Nanobody design against a Herbidospora glyoxalase family protein

The target is a glyoxalase/bleomycin resistance/dioxygenase family protein from Herbidospora: MAHRSRLHAVSIDVPPDVHDRELAFWQGAVGREMPRLSAFPDFHRTTPPGAGISFIMQRLGEGAPGVHVDIHTDDLDAEVARLEGLGAVRETFTDNGWWIMRDPAGLRFCVLEDPPGTFGDDDSTLWE

Starting nanobody, numbered sequentially along the chain: QWQLVESGGGLVQAGGSLRLSCTASGFTVSKYVMGWYRQTAGNEREWVAFILTGGITYYADSVKGRFTISRDNAKNTVYLQMNSLKPEDTAVYYCAALGSLRDEPSHWGQGTPVTVSS

Folding the sequences together gives this model.
Amino acid sequence: MAHRSRLHAVSIDVPPDVHDRELAFWQGAVGREMPRLSAFPDFHRTTPPGAGISFIMQRLGEGAPGVHVDIHTDDLDAEVARLEGLGAVRETFTDNGWWIMRDPAGLRFCVLEDPPGTFGDDDSTLWE
Amino acid sequence: QWQLVESGGGLVQAGGSLRLSCTASGFTVSKYVMGWYRQTAGNEREWVAFILTGGITYYADSVKGRFTISRDNAKNTVYLQMNSLKPEDTAVYYCAALGSLRDEPSHWGQGTPVTVSS
Repeated sequence: MAHRSRLHAVSIDVPPDVHDRELAFWQGAVGREMPRLSAFPDFHRTTPPGAGISFIMQRLGEGAPGVHVDIHTDDLDAEVARLEGLGAVRETFTDNGWWIMRDPAGLRFCVLEDPPGTFGDDDSTLWE
Repeated sequence: QWQLVESGGGLVQAGGSLRLSCTASGFTVSKYVMGWYRQTAGNEREWVAFILTGGITYYADSVKGRFTISRDNAKNTVYLQMNSLKPEDTAVYYCAALGSLRDEPSHWGQGTPVTVSS
């Protein structure tokens, strides 16, 4: 079945004790404010002009700082299956309704589904 | 072919209650973050409440404890129960669907007006 996906974002993941300083640093480094998302209050986001990708900061509950990538798709089951065919494995289906997966090297990334009509030829890949 | 249709707005006295409904067609409400926004004349739409795919809810400070967002997956419908209404709650209320990790809704309903008289 045909579906679309895109590499959507890079996320900086930080625990609470360093979050505010890290946010200030990355806002300065990218030269843009990163407002907090109202529907996702643990996240801050900016989309630099011309980048085609979002830059996100996630407040972790605990743990060490890290980085991960997000893939967004219009068909979550189809995209997860495609990525499994390339060697990824599923780890956790989150309460927010997206998959945490691991690539063949063991790096975590997320696969998320967006509403229909939000993918086009200029910002996504069509998979047959 | 997808649509969001709000209903349940009207005129109510301060201290009263209303229940707004938002029925979706062309997509499944439980797969996306659904929300209610409101707009007064001359102002931007402001968020009121969100319900996430897993059922977690968030509320704007101005409505906490008075409003409750919920959904009925069998009816593909999202609700906003509004209690202890105040005149400052007067607005056009909009149902919306959001993509993950985005603040801007991708889909909007047409709106249902609510007027709270003193």

All structures and binding outcomes here are computed predictions, with no experiment behind them.

Candidate 1 swaps binder Leu52 to Phe, Ser100 to Pro and Leu101 to Phe. Leu52 grazes target Ala39 and Asn96. In CDR3, Ser100 hydrogen-bonds through its backbone to target Asp114, and Leu101 sits among target Phe40, Phe43, Ile56, Trp98 and Leu112. Against the target, this variant shows a large predicted loss in affinity. No reliable complex emerges, so there are no contacts to compare. Proline lacks a backbone NH and restricts loop shape, making it one plausible cause.

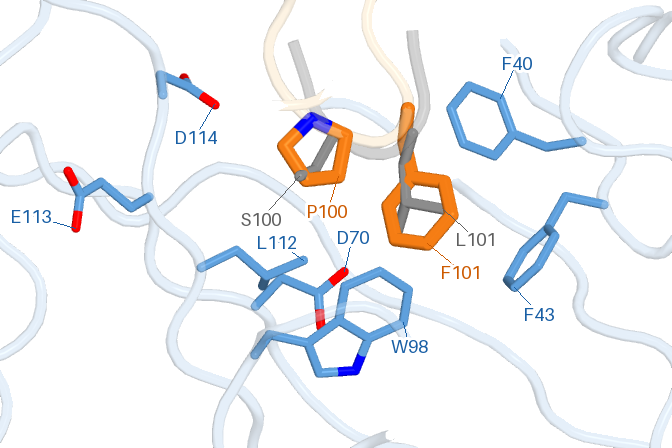
Leu101 to Phe and Ser100 to Pro, with old side chains in gray, new ones in orange, and target residues including Phe40, Trp98 and Asp114 in blue. In every panel, a dashed line is a polar contact in that particular model; a bond that most other predictions lack is treated as absent in the text.

Candidate 2 swaps Val33 to Ile, Thr53 to Pro and Arg102 to Ser. Val33 rests on target Phe40, Thr53 hydrogen-bonds to the target backbone at Asn96 and Gly97, and Arg102 lies near the like-charged target Arg6. With these swaps, the nanobody is predicted to bind much like the running best, still the starting design. Ile33 stays on target Phe40 and Ser102 hydrogen-bonds to target Arg45, but binder positions 53 and 54 lose their hydrogen bonds. Gains and losses may cancel.

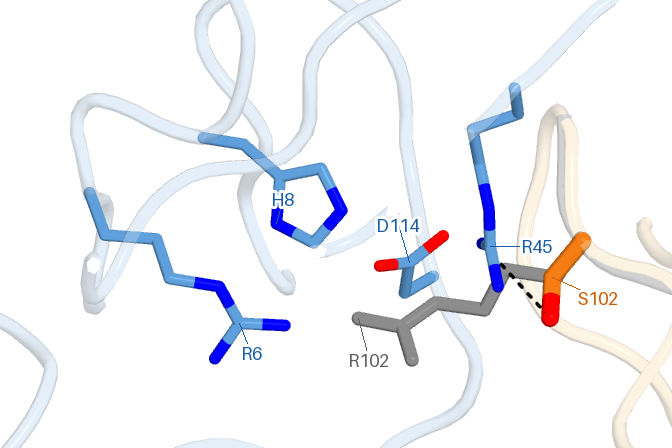
Arg102 to Ser, with target Arg6, His8, Arg45 and Asp114.

Candidate 3 swaps Asp103 to Ile. This CDR3 aspartate lies against target Leu37 and Ser38 and hydrogen-bonds to the latter's backbone. For predicted binding, the swap is strongly detrimental. Ile103 keeps only the contact with target Leu37, suggesting that hydrophobic packing cannot replace a polar link to this loop.

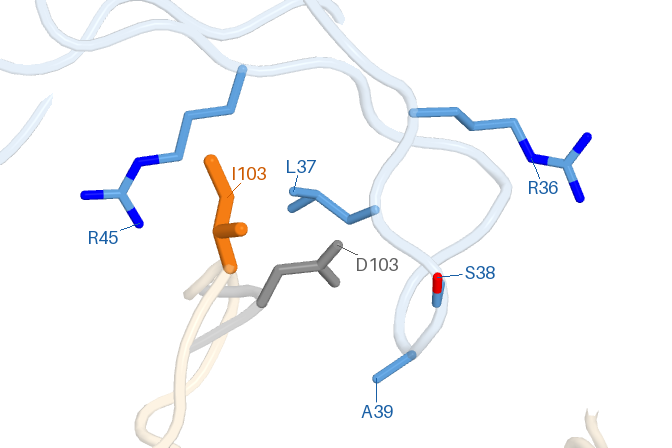
Asp103 to Ile, with target Leu37, Ser38, Ala39 and Arg45.

Candidate 4 swaps Phe27 to Gln, Phe50 to Asn and Thr53 to Trp. Phe27 touches target Pro116, Phe50 covers target Ser38 and Ala39, and Thr53 bonds to the backbone of target Asn96 and Gly97. For this variant, binding is expected to deteriorate. Gln27 keeps its contact and Trp53 meets target Phe40, Asn96 and Trp98. However, Asn50 no longer reaches target Ser38, and hydrogen bonds from binder positions 47, 53, 54 and 103 disappear. These losses probably outweigh the added packing and a new salt bridge from Asp103 to target Arg45.

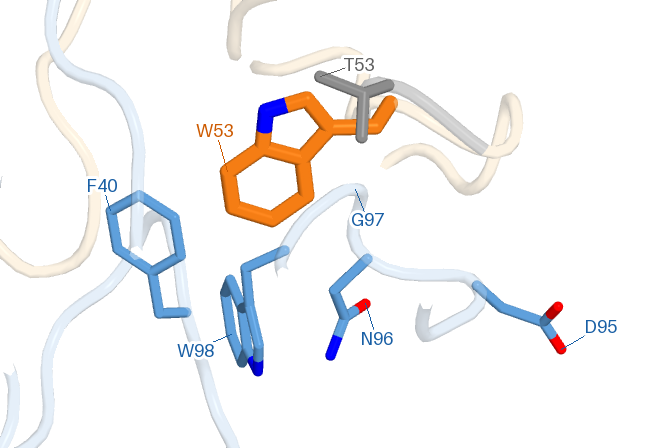
Thr53 to Trp, with target Phe40, Asn96, Gly97 and Trp98.

Candidate 5 swaps Thr53 to Val and Ser100 to Ala. Thr53 bonds to the target backbone, while Ser100 lies against target Trp98 and Leu112. Modelled against the target, the pair gives a gain in affinity and becomes the running best. Val53 trades its hydrogen bonds for packing against target Asn96, and Ala100 retains the serine's contacts. Shedding hydroxyls near a hydrophobic patch may make burial cheaper, though neither swap can be credited alone.

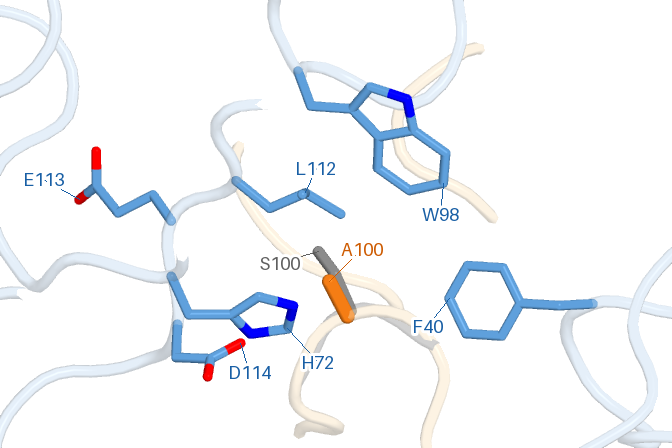
Ser100 to Ala, with target Trp98, Leu112 and Asp114.

Candidate 6 swaps Leu101 to His. The leucine fills the target's hydrophobic pocket, and its backbone now bonds to target Arg45. Swap in histidine and predicted binding ends up about level with the running best, which keeps leucine. His101 gains a hydrogen bond to target Asp70 but loses target Leu112, and binder Ala100 loses its bond to target Asp114. It looks like an even trade.

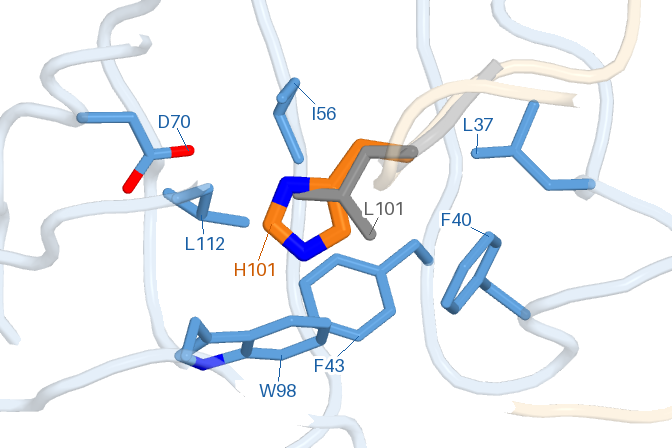
Leu101 to His, with target Phe40, Phe43, Asp70 and Leu112.

Candidate 7 swaps Gly26 to Glu, Phe50 to Val and Ser106 to Arg. Gly26 brushes target Pro116, Ser106 brushes target Pro115 and Thr118, and Phe50 spans target Ser38 and Ala39. The combination is predicted to be detrimental to binding. Neither new charge finds a firm partner, and Val50 reaches only target Ala39. As in candidate 4, a smaller residue at 50 may cover this loop too poorly.

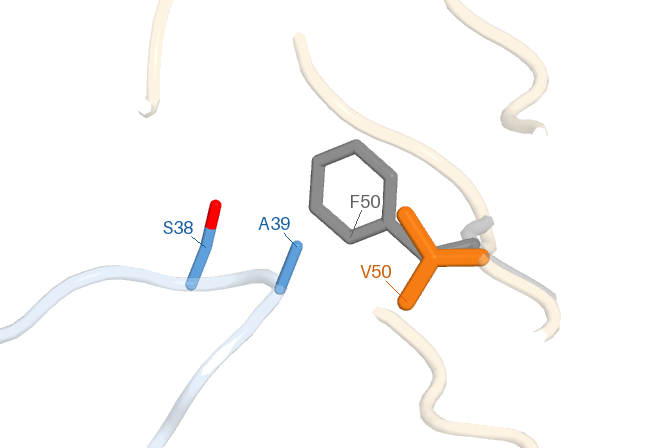
Phe50 to Val, with target Ser38 and Ala39.

Candidate 8 swaps His107 to Asn. The histidine leans on target Pro115 and hydrogen-bonds to the backbone of target Pro116. Binding is expected to persist roughly unchanged, and the swap is not kept. Asn107 preserves the hydrogen bond without the packing, so the ring seems dispensable. Binder Trp47 also loses its bond to target Ser38, at no evident cost.

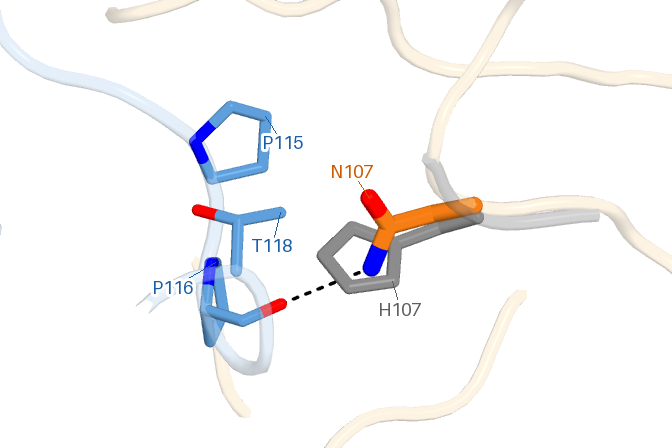
His107 to Asn, with target Pro115, Pro116 and Thr118.

Candidate 9 swaps Arg102 to Thr. In the running best, the arginine forms a salt bridge with target Asp114 while sitting close to target Arg6. The computed result is a gain in affinity, and this becomes the running best. Thr102 hydrogen-bonds to target Arg45, and binder Asp103 adds a bond to the backbone of target Ala39. A small neutral hydroxyl probably suits these target arginines, relieving enough repulsion to repay the lost salt bridge.

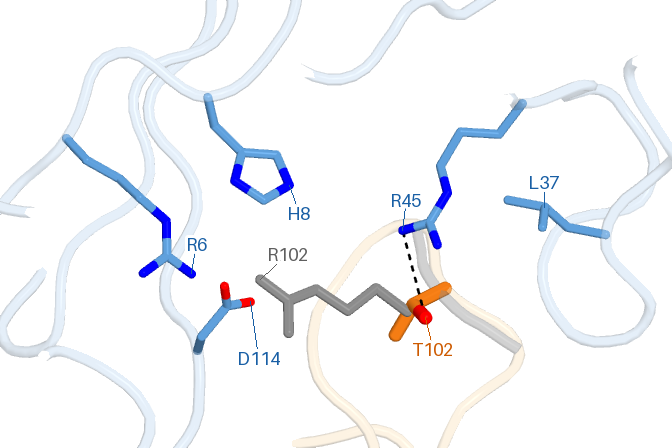
Arg102 to Thr, with target Arg6, Arg45 and Asp114.

Candidate 10 swaps binder Leu52 to Asp, Ile56 to Arg and Gly99 to Ala. Leu52 skims target Ala39 and Asn96, binder Ile56 has no lasting contact, and Gly99 skims target Phe40, Asp114 and Pro115. With all three, the nanobody is predicted to bind about like the running best, which stands. Arg56 forms a salt bridge with target Asp95 and hydrogen-bonds to that loop, Ala99 meets target Asp114, and Asp52 stays peripheral. The contacts do not explain why no gain follows.

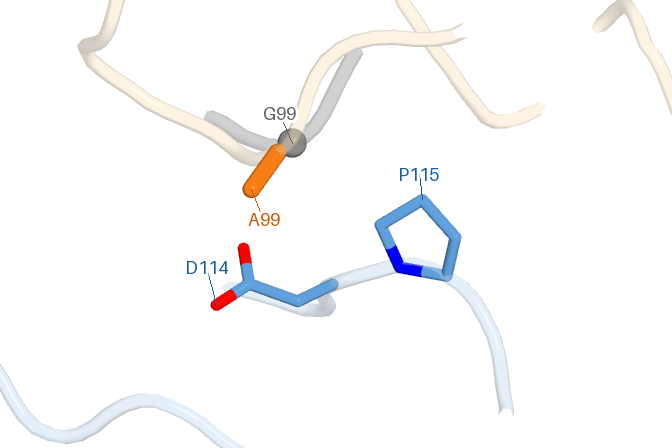
Gly99 to Ala, with target Asp114 and Pro115.

Candidate 11 swaps Ala100 to Tyr, Thr102 to Asp and Asp103 to Trp. Ala100 touches target Trp98 and Leu112, Thr102 bonds to target Arg45, and Asp103 holds the backbone of target Ser38 and Ala39. For modelled binding, the set is severely detrimental. Both aromatics make new contacts, including target Phe40, but the nanobody shifts, the hydrogen bonds from 103 vanish, and Asp102 bonds to target Arg45 only through its backbone. The added bulk probably unseats CDR3.

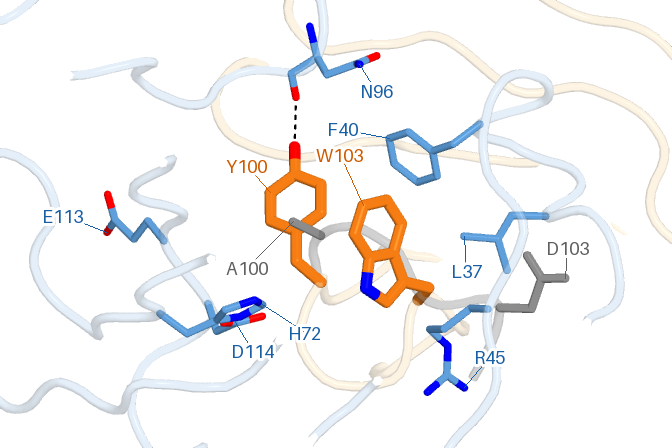
Ala100 to Tyr and Asp103 to Trp, with target Leu37, Phe40, Arg45 and Asn96.

Candidate 12 swaps only Asp103 to Trp, replacing the partner of the target's Ser38 and Ala39 backbone. Binding is predicted to deteriorate sharply. Trp103 spreads over target Leu37 through Phe40 without hydrogen bonding. Binder Ala100 loses its bond to target Asp114, and Leu101 parts from target Ile56. Together with the isoleucine result, this points to a need for a compact hydrogen-bond acceptor.

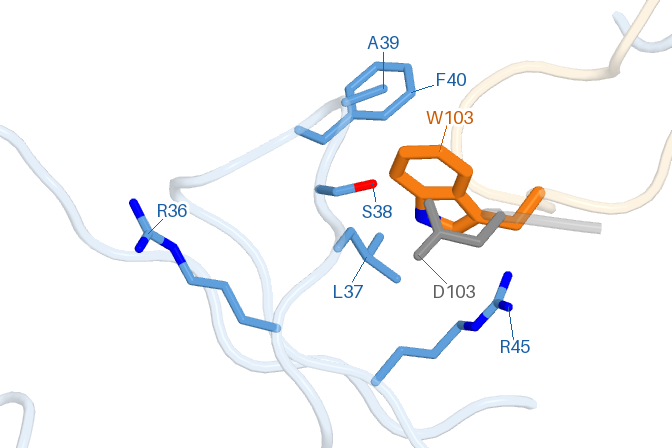
Asp103 to Trp, with target Leu37, Ser38, Ala39 and Phe40.

Candidate 13 swaps binder Ile56 to Arg and Gly99 to Ala. The isoleucine has no consistent partner, and the glycine lightly touches target Phe40, Asp114 and Pro115. Against the target, the pair gives a predicted loss in affinity. Ala99 again presses on target Asp114, but Arg56 merely grazes target Asp95. Candidate 10 differs only by Asp52, which therefore appears helpful in this setting, perhaps by positioning the arginine or balancing its charge.

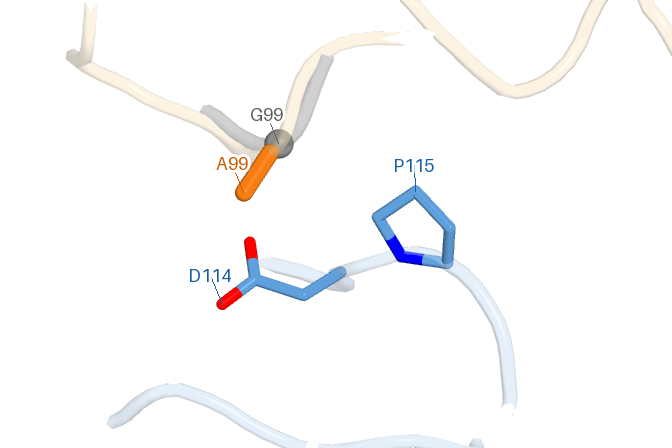
Gly99 to Ala, beside target Asp114 and Pro115.

Candidate 14 swaps Tyr32 to Trp, Gly99 to Ser and Asp103 to Tyr. Tyr32, in CDR1, hydrogen-bonds to target Glu113 and lies on target Asp114 and Pro115, which Gly99 also skims. Asp103 holds the target's Ser38 loop. Swap these in and the nanobody ends up a far weaker predicted binder. It finds no dependable placement, so the cause is unclear, though earlier swaps suggest that losing Asp103 could suffice.

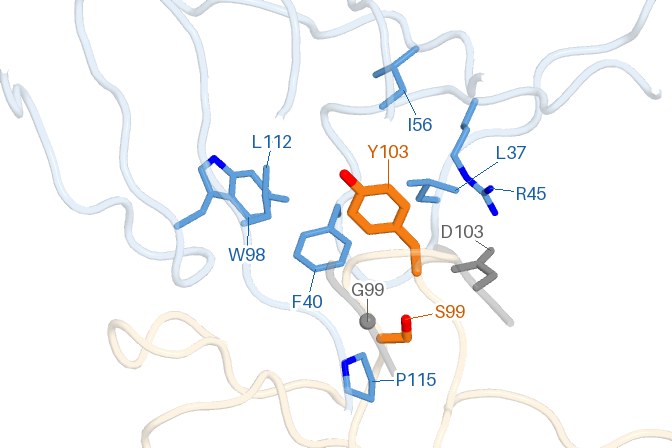
Asp103 to Tyr and Gly99 to Ser, with target Leu37, Phe40, Arg45 and Pro115.

Candidate 15 swaps Leu52 to Asp, Ile56 to Arg and Tyr58 to Ile, all in the binder's CDR2. Leu52 and Ile56 make little or no contact, while Tyr58 rests on target Ala39 and Pro41. For predicted binding the set is beneficial, and all three enter the running best. Asp52 brushes target Asn96, Arg56 hydrogen-bonds to it, and Ile58 keeps target Pro41. The advantage over candidate 10 could come from Ile58, from retaining Gly99, or both, and the contacts do not settle which.

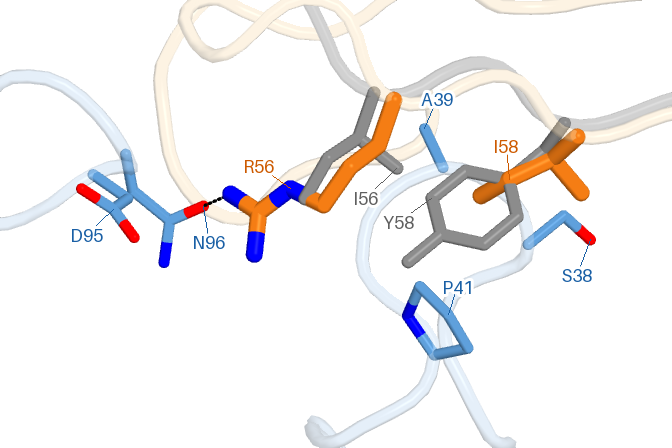
Tyr58 to Ile and Ile56 to Arg in the binder, with target Ala39, Pro41, Asp95 and Asn96.

Candidate 16 swaps Tyr32 to Glu, Phe50 to Leu and Thr102 to Asp. Tyr32 engages target Glu113 through Pro115, Phe50 covers target Ser38 and Ala39, and Thr102 bonds to target Arg45. For this variant, binding is expected to deteriorate greatly. Asp102 gains a salt bridge with target Arg45, but Glu32 keeps only target Pro115. Binder Leu50 and Trp47 lose target Ser38, and Ile58 loses target Pro41. Placing an acid beside target Glu113 and Asp114 is a likely cost, as is the thinner packing.

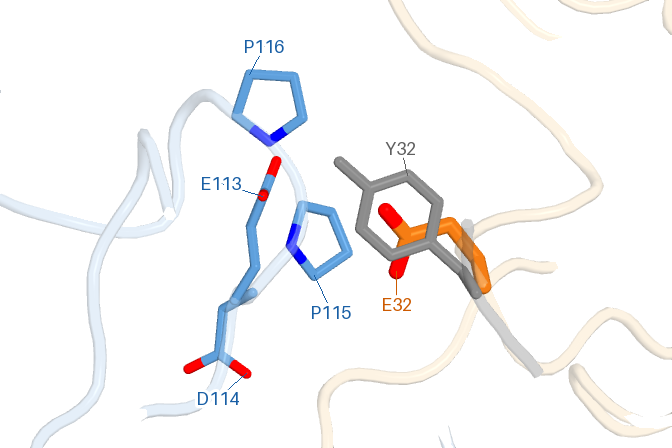
Tyr32 to Glu, with target Glu113, Asp114 and Pro115.

Candidate 17 swaps Tyr32 to Arg and Gly54 to His. Tyr32 bonds to target Glu113 and covers the next two residues, while Gly54 pairs backbone to backbone with target Asp95. The modelled outcome is a large loss in affinity. Arg32 forms a salt bridge with target Glu113, but binder Lys31 loses its own, and the packing from positions 27 and 32 goes. His54 touches target Asp95 without the backbone bond. Matching charge apparently cannot make up for the lost fit.

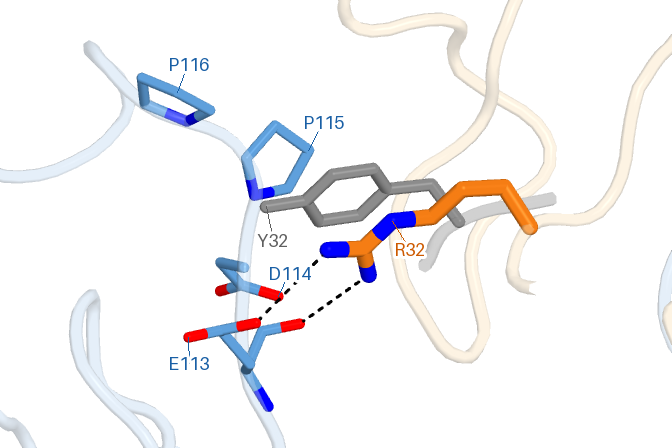
Tyr32 to Arg, with target Glu113, Asp114, Pro115 and Pro116.

Candidate 18 swaps Asp52 to Asn and Leu101 to Phe. Asp52 just reaches target Asn96, and Leu101 occupies the hydrophobic pocket. With both swaps, the nanobody ends up a weaker predicted binder. Asn52 hydrogen-bonds to target Asn96 while binder Arg56 stops doing so, and Phe101 stays in the pocket but loses target Phe40. The ring may fit less well, or Arg56 may miss its acidic neighbor.

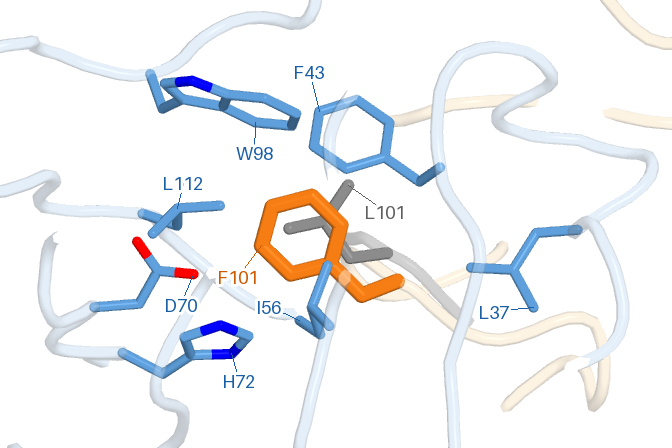
Leu101 to Phe, with target Phe43, Ile56, Trp98 and Leu112.

The overall best is candidate 15, confidently modelled and predicted to bind far better than the start. It carries Leu52 to Asp, Thr53 to Val, Ile56 to Arg, Tyr58 to Ile, Ser100 to Ala and Arg102 to Thr.

Final sequence: QWQLVESGGGLVQAGGSLRLSCTASGFTVSKYVMGWYRQTAGNEREWVAFIDVGGRTIYADSVKGRFTISRDNAKNTVYLQMNSLKPEDTAVYYCAALGALTDEPSHWGQGTPVTVSS

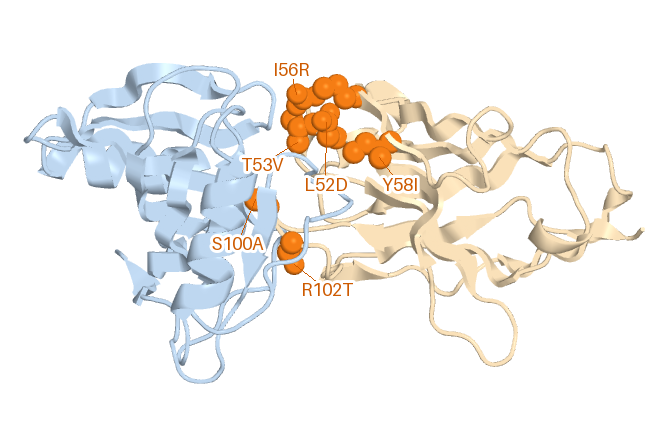
The final complex, with the target in pale blue, the binder in pale orange and side chains that differ from the start as orange spheres.

The predictions favor a binder built around a compact CDR3. Leu101 fills the pocket of target Phe40, Phe43, Ile56, Trp98 and Leu112, with histidine tolerated there and a small Ala100 alongside. Position 102 does best with a small, neutral hydrogen-bonding residue facing target Arg45, and Asp103 grips the backbone of target Ser38 and Ala39.

Around that core, they favor keeping Lys31 and Tyr32 at target Glu113, Trp47 and Phe50 over target Ser38, and Gly54 against target Asp95. Val53 is supported only together with Ala100, and Asp52, Arg56 and Ile58 as a group. Position 107 accepts either histidine or asparagine as a partner for the backbone of target Pro116.

The clearest things to avoid in the binder are hydrophobic or aromatic residues at 103 and arginine at 102. Combined swaps also caution against replacing Tyr32, shrinking Phe50, or placing proline or tyrosine at 100 or phenylalanine at 101. In these models, extra bulk or a new salt bridge seldom pays when it displaces established hydrogen bonds and packing.